Editing a minibinder against a Cytophagales DUF2846 protein

The binder covers a surface made of two loops, neighbouring strand residues and a positively charged helical patch on its target, a DUF2846 domain-containing protein from Cytophagales. It is a 74-residue minibinder that meets this surface with two helices. All structures and binding effects here are computed, not measured.

Target sequence: MKNIILLSLFTALVSLNAFGQEFPQPSKGKSLVYFARVSGAGAIINFKYFDGEKYLGKMNGVHYFAYECDPGEHVFWVAAENRDYVTADLQPDATYILEVRPVPGVIKAAVQLNPVSPDNTRIVKRVKKIMAKKEPKALKGQEEDMSFFIKNGMERYEAVKGKAKVAVVDPSWTF

Starting binder: NEEEKEEIEEIIKIIQEKKAILGIIFDILEELKDENKNDKEKYDKIIELIKLVVKEDWELAKIEDELEDILDEM

The predicted pose of the binder on its target:
Amino acid sequence: MKNIILLSLFTALVSLNAFGQEFPQPSKGKSLVYFARVSGAGAIINFKYFDGEKYLGKMNGVHYFAYECDPGEHVFWVAAENRDYVTADLQPDATYILEVRPVPGVIKAAVQLNPVSPDNTRIVKRVKKIMAKKEPKALKGQEEDMSFFIKNGMERYEAVKGKAKVAVVDPSWTF
Amino acid sequence: NEEEKEEIEEIIKIIQEKKAILGIIFDILEELKDENKNDKEKYDKIIELIKLVVKEDWELAKIEDELEDILDEM
């Protein structure tokens, strides 16, 4: 009798939490990472997206995509005129947001890759606005041979890892 | 009020349409740049034109971002 009542309350609480969440969740045991460009700055310019040595593709515009991956350690990075890196130790069954911020470059654009706190209400609201209007982007360019680019990008990461300029995803900044 | 929201949203839509046109211009200039790799004078001139298009896109985006901030506060 007690276990049945407790299970019913737990099921109801889980259901209420599911209705209160506005972000999709990953498959069980996986992590889900949103890469979102919420500013129109440099919107005409494609950026390239990576998880360690895996090329995810390219995306321009005010847009987003969702990347389901294994939990644990990751090095996410984005390439424009520069490269910007974040490290993560992702929790399973959790959703994270990375803001892809265009900044002025020499000719076109550079990029900042910023983990998003749930308390960053401005960015969270803008991501929700984009998601209400647009489906996740199907990235392009995956057929390109990026092996040399990846080698150079990860060599650069090894030179800068552990420095303050490499942001770390707070594993509790879930959505 | 709702009327002010609609006016701001209309301006944002116009800005987005202009930026889409700039995107077409940018793509054409990128192709012209590649077609003229062996003509240094044309190549450098096309790069300067690309910079102007990118600058205009950035200026429009600043207006768009500020208008979105106003909407977020309404």

Each round edits the parent, meaning the best binder so far.

Round 1. What does Asp65→Glu do in helix 2, where the aspartate hydrogen-bonds to target Ser39 and forms a salt bridge with target Arg126? Result: The edit is predicted to be neutral, and the parent stays. The longer glutamate only grazes those residues, but a new salt bridge from binder Asp72 to target Lys125 may compensate.

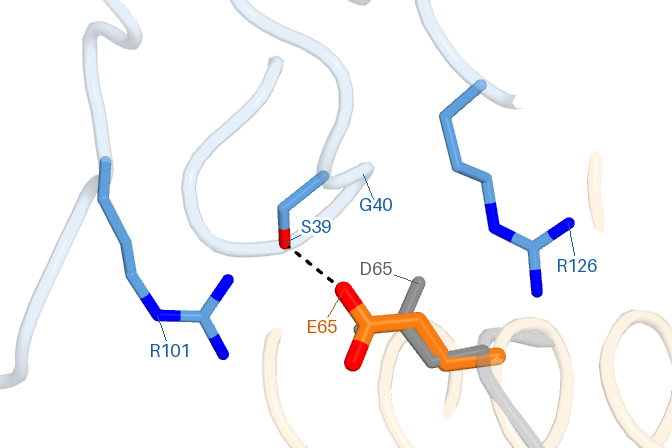
Asp65→Glu, with the old side chain gray, the new one orange, and target Ser39, Gly40, Arg101 and Arg126 blue. Each close-up shows one of several predicted models, with close polar atoms joined by dashes; a bond that most other predictions lack is treated as absent in the text.

Round 2. How do Lys19→Ser, Leu22→Ile, Glu30→Gln and Leu71→Phe fare together? Lys19 hydrogen-bonds to the backbone of target Gly40, Glu30 pairs with target Lys108, and neither leucine makes steady contact. Result: The set is computed to be unfavorable and is dropped. No reliable binding pose emerges, possibly because helix 1 gives up its polar anchors.

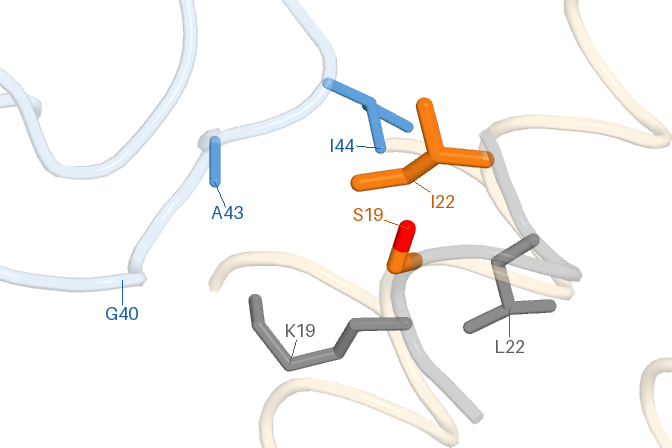
Lys19→Ser and Leu22→Ile, overlaid on the parent's pose near target Gly40, Ala43 and Ile44.

Round 3. What follows from Asp57→Ile, Trp58→Phe, Asp65→Gln and Glu68→Trp in helix 2? Asp57 hydrogen-bonds to the backbone of target Gly42, Trp58 rests on target Ala41 and Pro102 to Pro104, and Asp65 and Glu68 pair with target Arg126 and Lys129, respectively. Result: The edits are expected to reduce affinity, so the parent stays. The binder's placement is uncertain, but losing acidic side chains, including the hydrogen-bonding one at position 57, is a plausible cause.

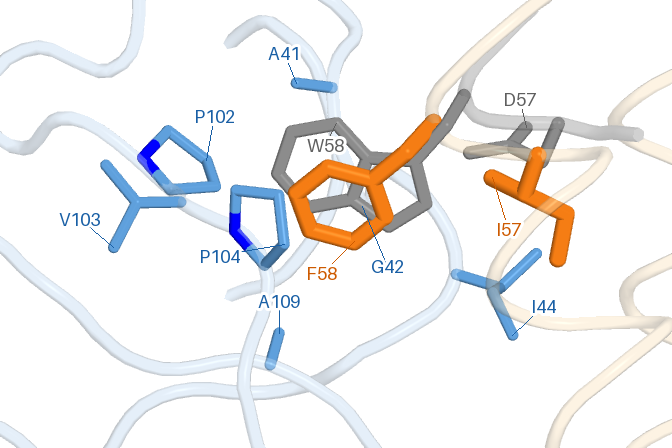
Trp58→Phe and Asp57→Ile beside target Ala41, Gly42, Ile44 and Pro102 to Pro104.

Round 4. What happens with Glu30→Arg alone, at the helix 1 salt bridge to target Lys108? Result: This edit is predicted to be deleterious and is discarded. There is no dependable pose to inspect, but reversing the charge probably turns attraction to the lysine into repulsion.

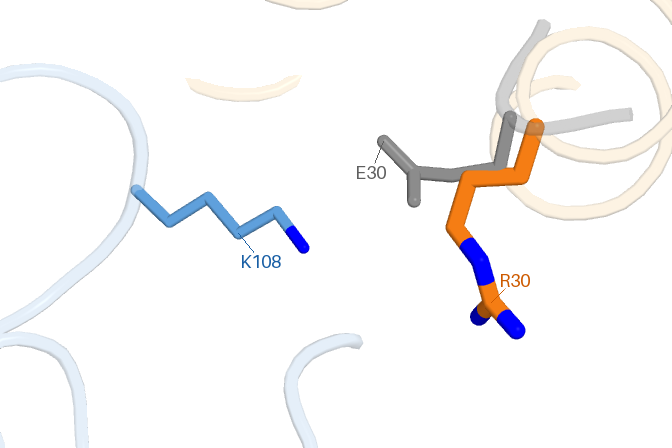
Glu30→Arg next to target Lys108.

Round 5. What is the effect of Lys19→Gln, Gly23→Asn and Asp72→Arg? Lys19 contacts target Gly40, Gly23 brushes target Ile44, and Asp72, near the end of helix 2, forms salt bridges with target Arg126 and Lys129. Result: The modelled interface deteriorates, and the parent is retained. The pose is unresolved. An arginine facing the basic patch may be repelled, though the other edits could contribute.

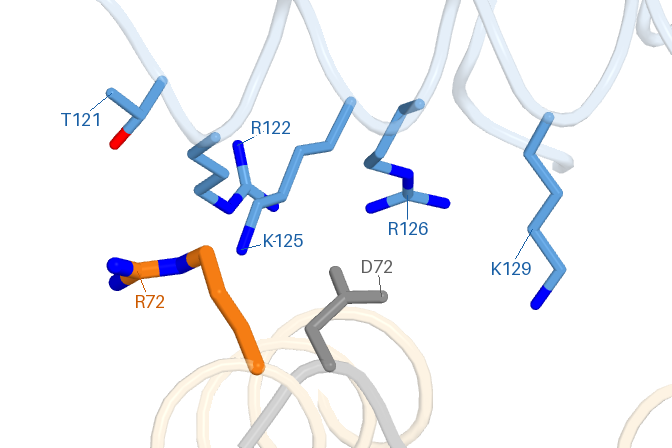
Asp72→Arg with target Arg122, Lys125, Arg126 and Lys129.

Round 6. How does helix 2 respond to Lys51→Met, Glu64→Lys, Glu68→Pro and Leu71→Val? Lys51 lies against target Ile107, Glu64 skims target Gly40, Glu68 meets target Arg126 and Lys129, and Leu71 has no steady partner. Result: The combination is predicted to be damaging and is set aside. No convincing complex is found. Proline lacks the backbone NH that a helix needs, making it a suspect, though it is not tested alone.

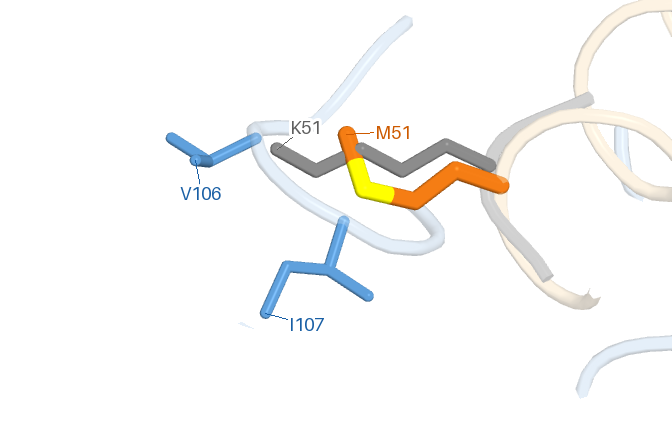
Lys51→Met beside target Val106 and Ile107.

Round 7. What comes of Phe26→Leu, Ala61→Val, Asp69→Gly and Asp72→Glu? Phe26 touches target Ile44 and Lys108, Ala61 sits against target Gly40 and Ala41, and both aspartates form salt bridges with the basic patch. Result: Together they are computed to be unfavorable, and the parent stands. The pose is uncertain; valine may crowd the target loop, while glycine removes a charge and may loosen the helix.

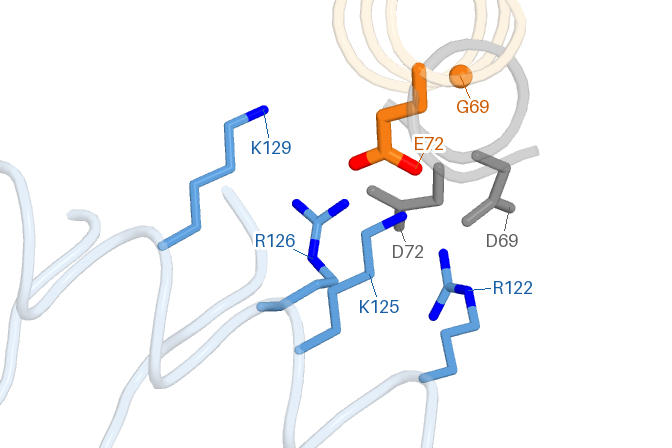
Asp72→Glu and Asp69→Gly with target Arg122, Lys125, Arg126 and Lys129.

Round 8. What does Ala61→Gly do by itself, removing the methyl group that meets target Gly40 and Ala41? Result: The modelled interface improves greatly, and this becomes the parent. Glycine only brushes those residues. Binder Trp58 now reaches target Ala109, and binder Asp65 settles against target Ser39 while losing its salt bridge to target Arg126. The extra room probably lets helix 2 seat better against the loop.

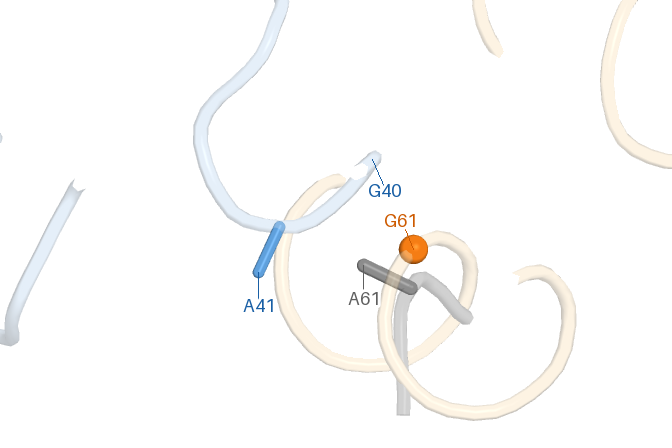
Ala61→Gly opposite target Gly40 and Ala41.

Round 9. How does Leu22→Ile fare in helix 1, where leucine lightly touches target Ile44? Result: The swap is predicted to be tolerated without gain, so it is not kept. Isoleucine makes the same glancing contact, which suggests that branching matters little here.

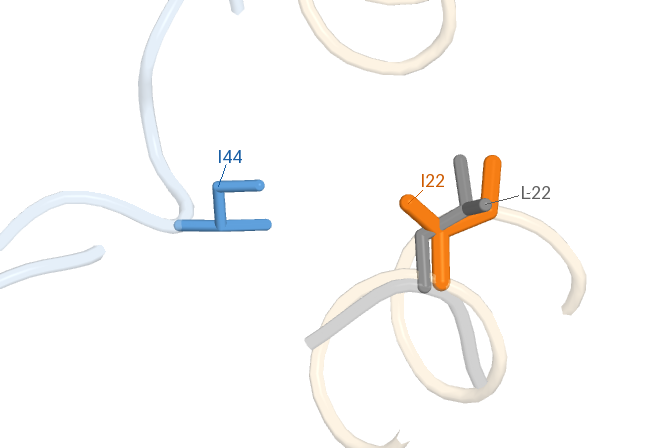
Leu22→Ile near target Ile44.

Round 10. What happens with Phe26→Leu, Trp58→Phe and Lys62→Tyr? Phe26 meets target Ile44 and Lys108, Trp58 covers target Ala41, Gly42, Pro102 to Pro104 and Ala109, and Lys62 grazes target Ala41. Result: These edits are expected to enhance affinity, and all are carried forward. Phe58 keeps the tryptophan's partners, Tyr62 rests on target Ala41, and Leu26 retains target Ile44, while binder Ile50 picks up target Lys108. Snugger nonpolar packing may be responsible, but no single edit can be credited.

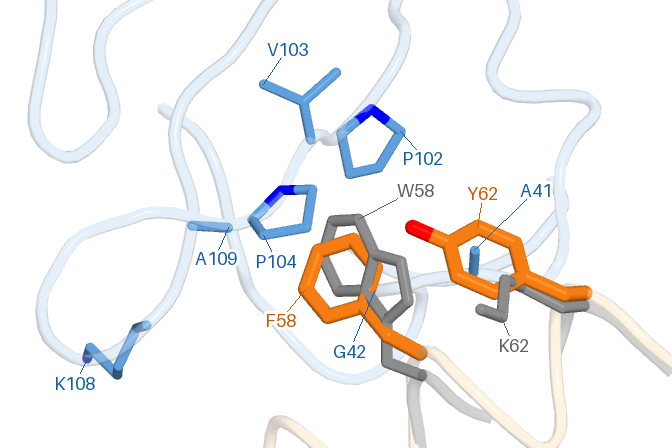
Trp58→Phe and Lys62→Tyr with target Ala41, Gly42, Pro102 to Pro104 and Ala109.

Round 11. What do Ile28→Leu, Asn38→Lys, Asp57→Asn and Asp65→Glu bring? The first two positions make no steady contact, Asp57 hydrogen-bonds to the target backbone from Gly42 to Ile44, and Asp65 to target Ser39, Gly40 and Arg126. Result: The set is predicted to be strongly deleterious, and the parent stays. Asn57 lacks the hydrogen bond to target Ile44, and Glu65 trades its hydrogen bonds for a salt bridge with target Arg101. A weaker hold on the loop may explain this, although Asp65→Glu alone is predicted to be neutral in round 1, so any cost from it would depend on context.

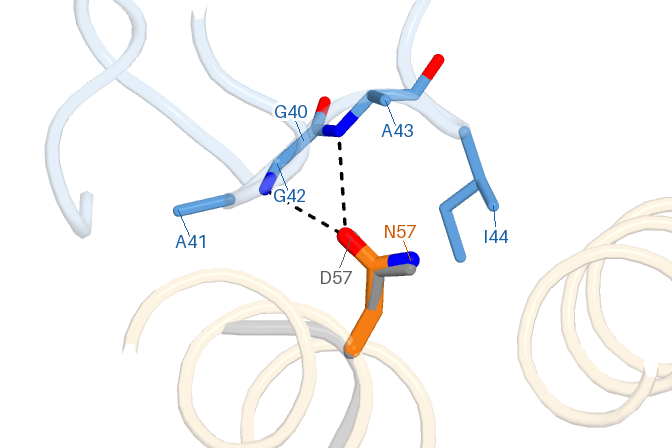
Asp57→Asn beside target Gly40 to Ile44, with the parent overlaid on the variant's pose.

Round 12. How do Lys18→Ser, Lys19→Tyr, Asp57→Asn and Glu68→Ile play out? Lys18 has no steady partner, Lys19 hydrogen-bonds to target Gly40, Asp57 holds the same loop's backbone, and Glu68 touches target Arg126 and pairs with target Lys129. Result: The group is predicted to be beneficial and gives the new parent. Asn57 hydrogen-bonds to the backbone of target Gly40, Gly42, Ala43 and Ile44. Tyr19 lies against target Gly40, Ile68 against target Arg126, and binder Asp65 regains its salt bridge to that arginine. An amide both donates and accepts hydrogen bonds, which may suit this loop, but round 11 shows that Asn57 does not guarantee a gain.

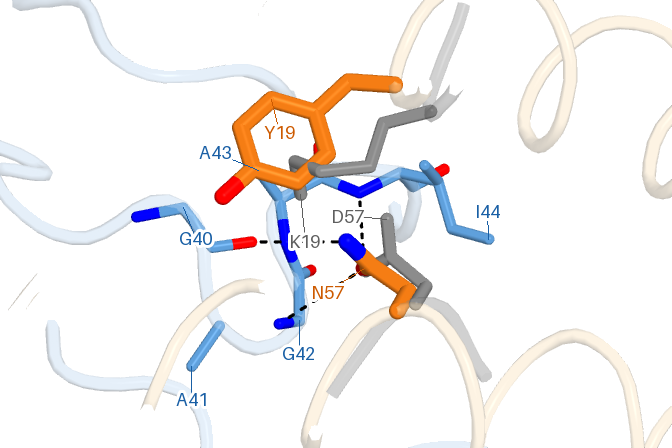
Asp57→Asn and Lys19→Tyr along target Gly40 to Ile44.

Round 13. What follows from Lys51→Met, Val53→Phe and Gly61→Asn? Lys51 leans on target Ile107, Val53 skims target Ile44, and Gly61 lightly meets target Ser39 to Ala41. Result: The modelled interface deteriorates sharply, and the edits are dropped. The binder cannot be placed reliably. Asparagine probably fills the clearance that glycine provides, though the other edits may add to the loss.

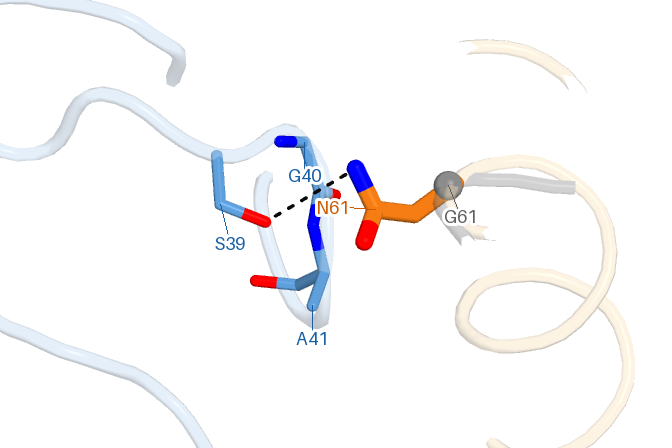
Gly61→Asn facing target Ser39, Gly40 and Ala41.

Round 14. What is the effect of Leu22→Met, Leu26→Glu, Asn57→Lys and Asp65→Asn? Both leucines now rest on target Ile44, Asn57 holds the loop backbone, and Asp65 links target Ser39 and Arg126. Result: This set is expected to reduce affinity greatly, leaving the parent in place. No trustworthy pose is available, but charges beside a nonpolar isoleucine and the loss of polar anchors are likely costs.

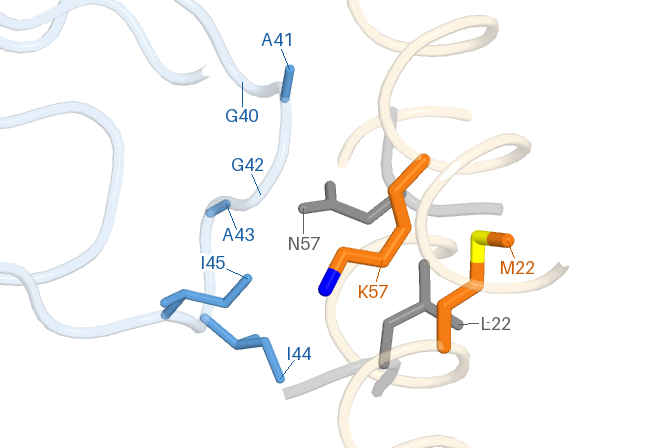
Asn57→Lys and Leu22→Met along target Gly40 to Ile45.

Round 15. What comes of Tyr19→Phe, Lys51→Ala, Val54→Ile and Gly61→Ala? Tyr19 touches target Gly40, Lys51 target Ile107, and Val54 target Ile45 and Lys108, while Gly61 skims target Ser39 to Ala41. Result: The combination is computed to be highly unfavorable and is not kept. Phe19 keeps its contact, Ala51 hardly reaches its partner, and Ile54 adds target Ile44. Ala61 presses on target Gly40 and Ala41, and binder Asn57 loses its hydrogen bonds to target Ala43 and Ile44. In line with round 8, the restored methyl may hold the helix off the loop.

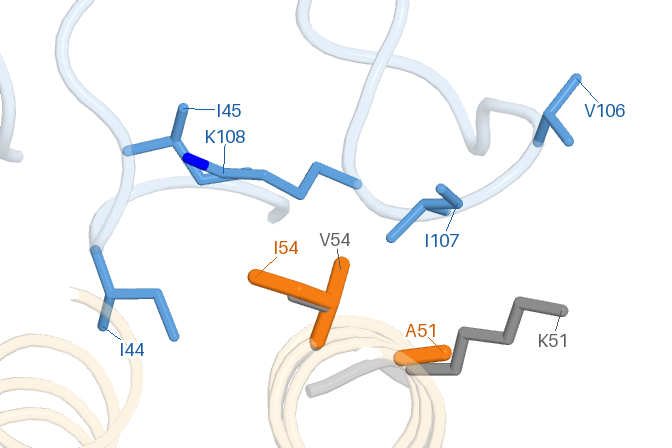
Val54→Ile and Lys51→Ala with target Ile44, Ile45, Ile107 and Lys108.

The best design is the one from round 12, whose confidently modelled interface is predicted to be far better than the starting one. It carries Lys18→Ser, Lys19→Tyr, Phe26→Leu, Asp57→Asn, Trp58→Phe, Ala61→Gly, Lys62→Tyr and Glu68→Ile.

Final binder: NEEEKEEIEEIIKIIQESYAILGIILDILEELKDENKNDKEKYDKIIELIKLVVKENFELGYIEDELIDILDEM

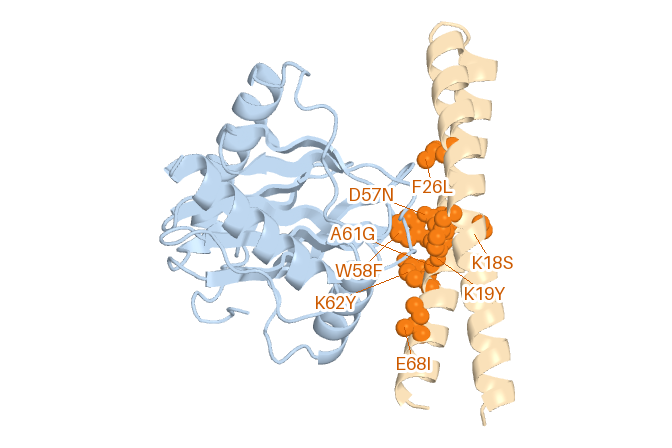
The final complex, with the target pale blue, the binder pale orange and side chains that differ from the start as orange spheres.

The predictions favor a binder that fits closely around the target loop from Ser39 to Ile45. Glycine at binder position 61 has the clearest support, as the only gain traced to a single edit. Nearby, the favored designs use asparagine or aspartate at 57 to hydrogen-bond to the loop backbone, and an aromatic ring at 58 against target Ala41 and Pro102 to Pro104. Nonpolar side chains at binder positions 22, 26 and 54 cover target Ile44 and Ile45. Binder tyrosines at 19 and 62 flank the loop, though their support comes only from grouped edits.

Around this core, the predictions favor acids: binder Glu30 for target Lys108, and binder Asp65, Asp69 and Asp72 for the patch of target Arg122, Arg126 and Lys129. They argue against anything larger than glycine at binder position 61 and against a positive charge at 30. Less directly, they also disfavor isoleucine or lysine at 57, a charge at 26, arginine at 72 and proline within helix 2.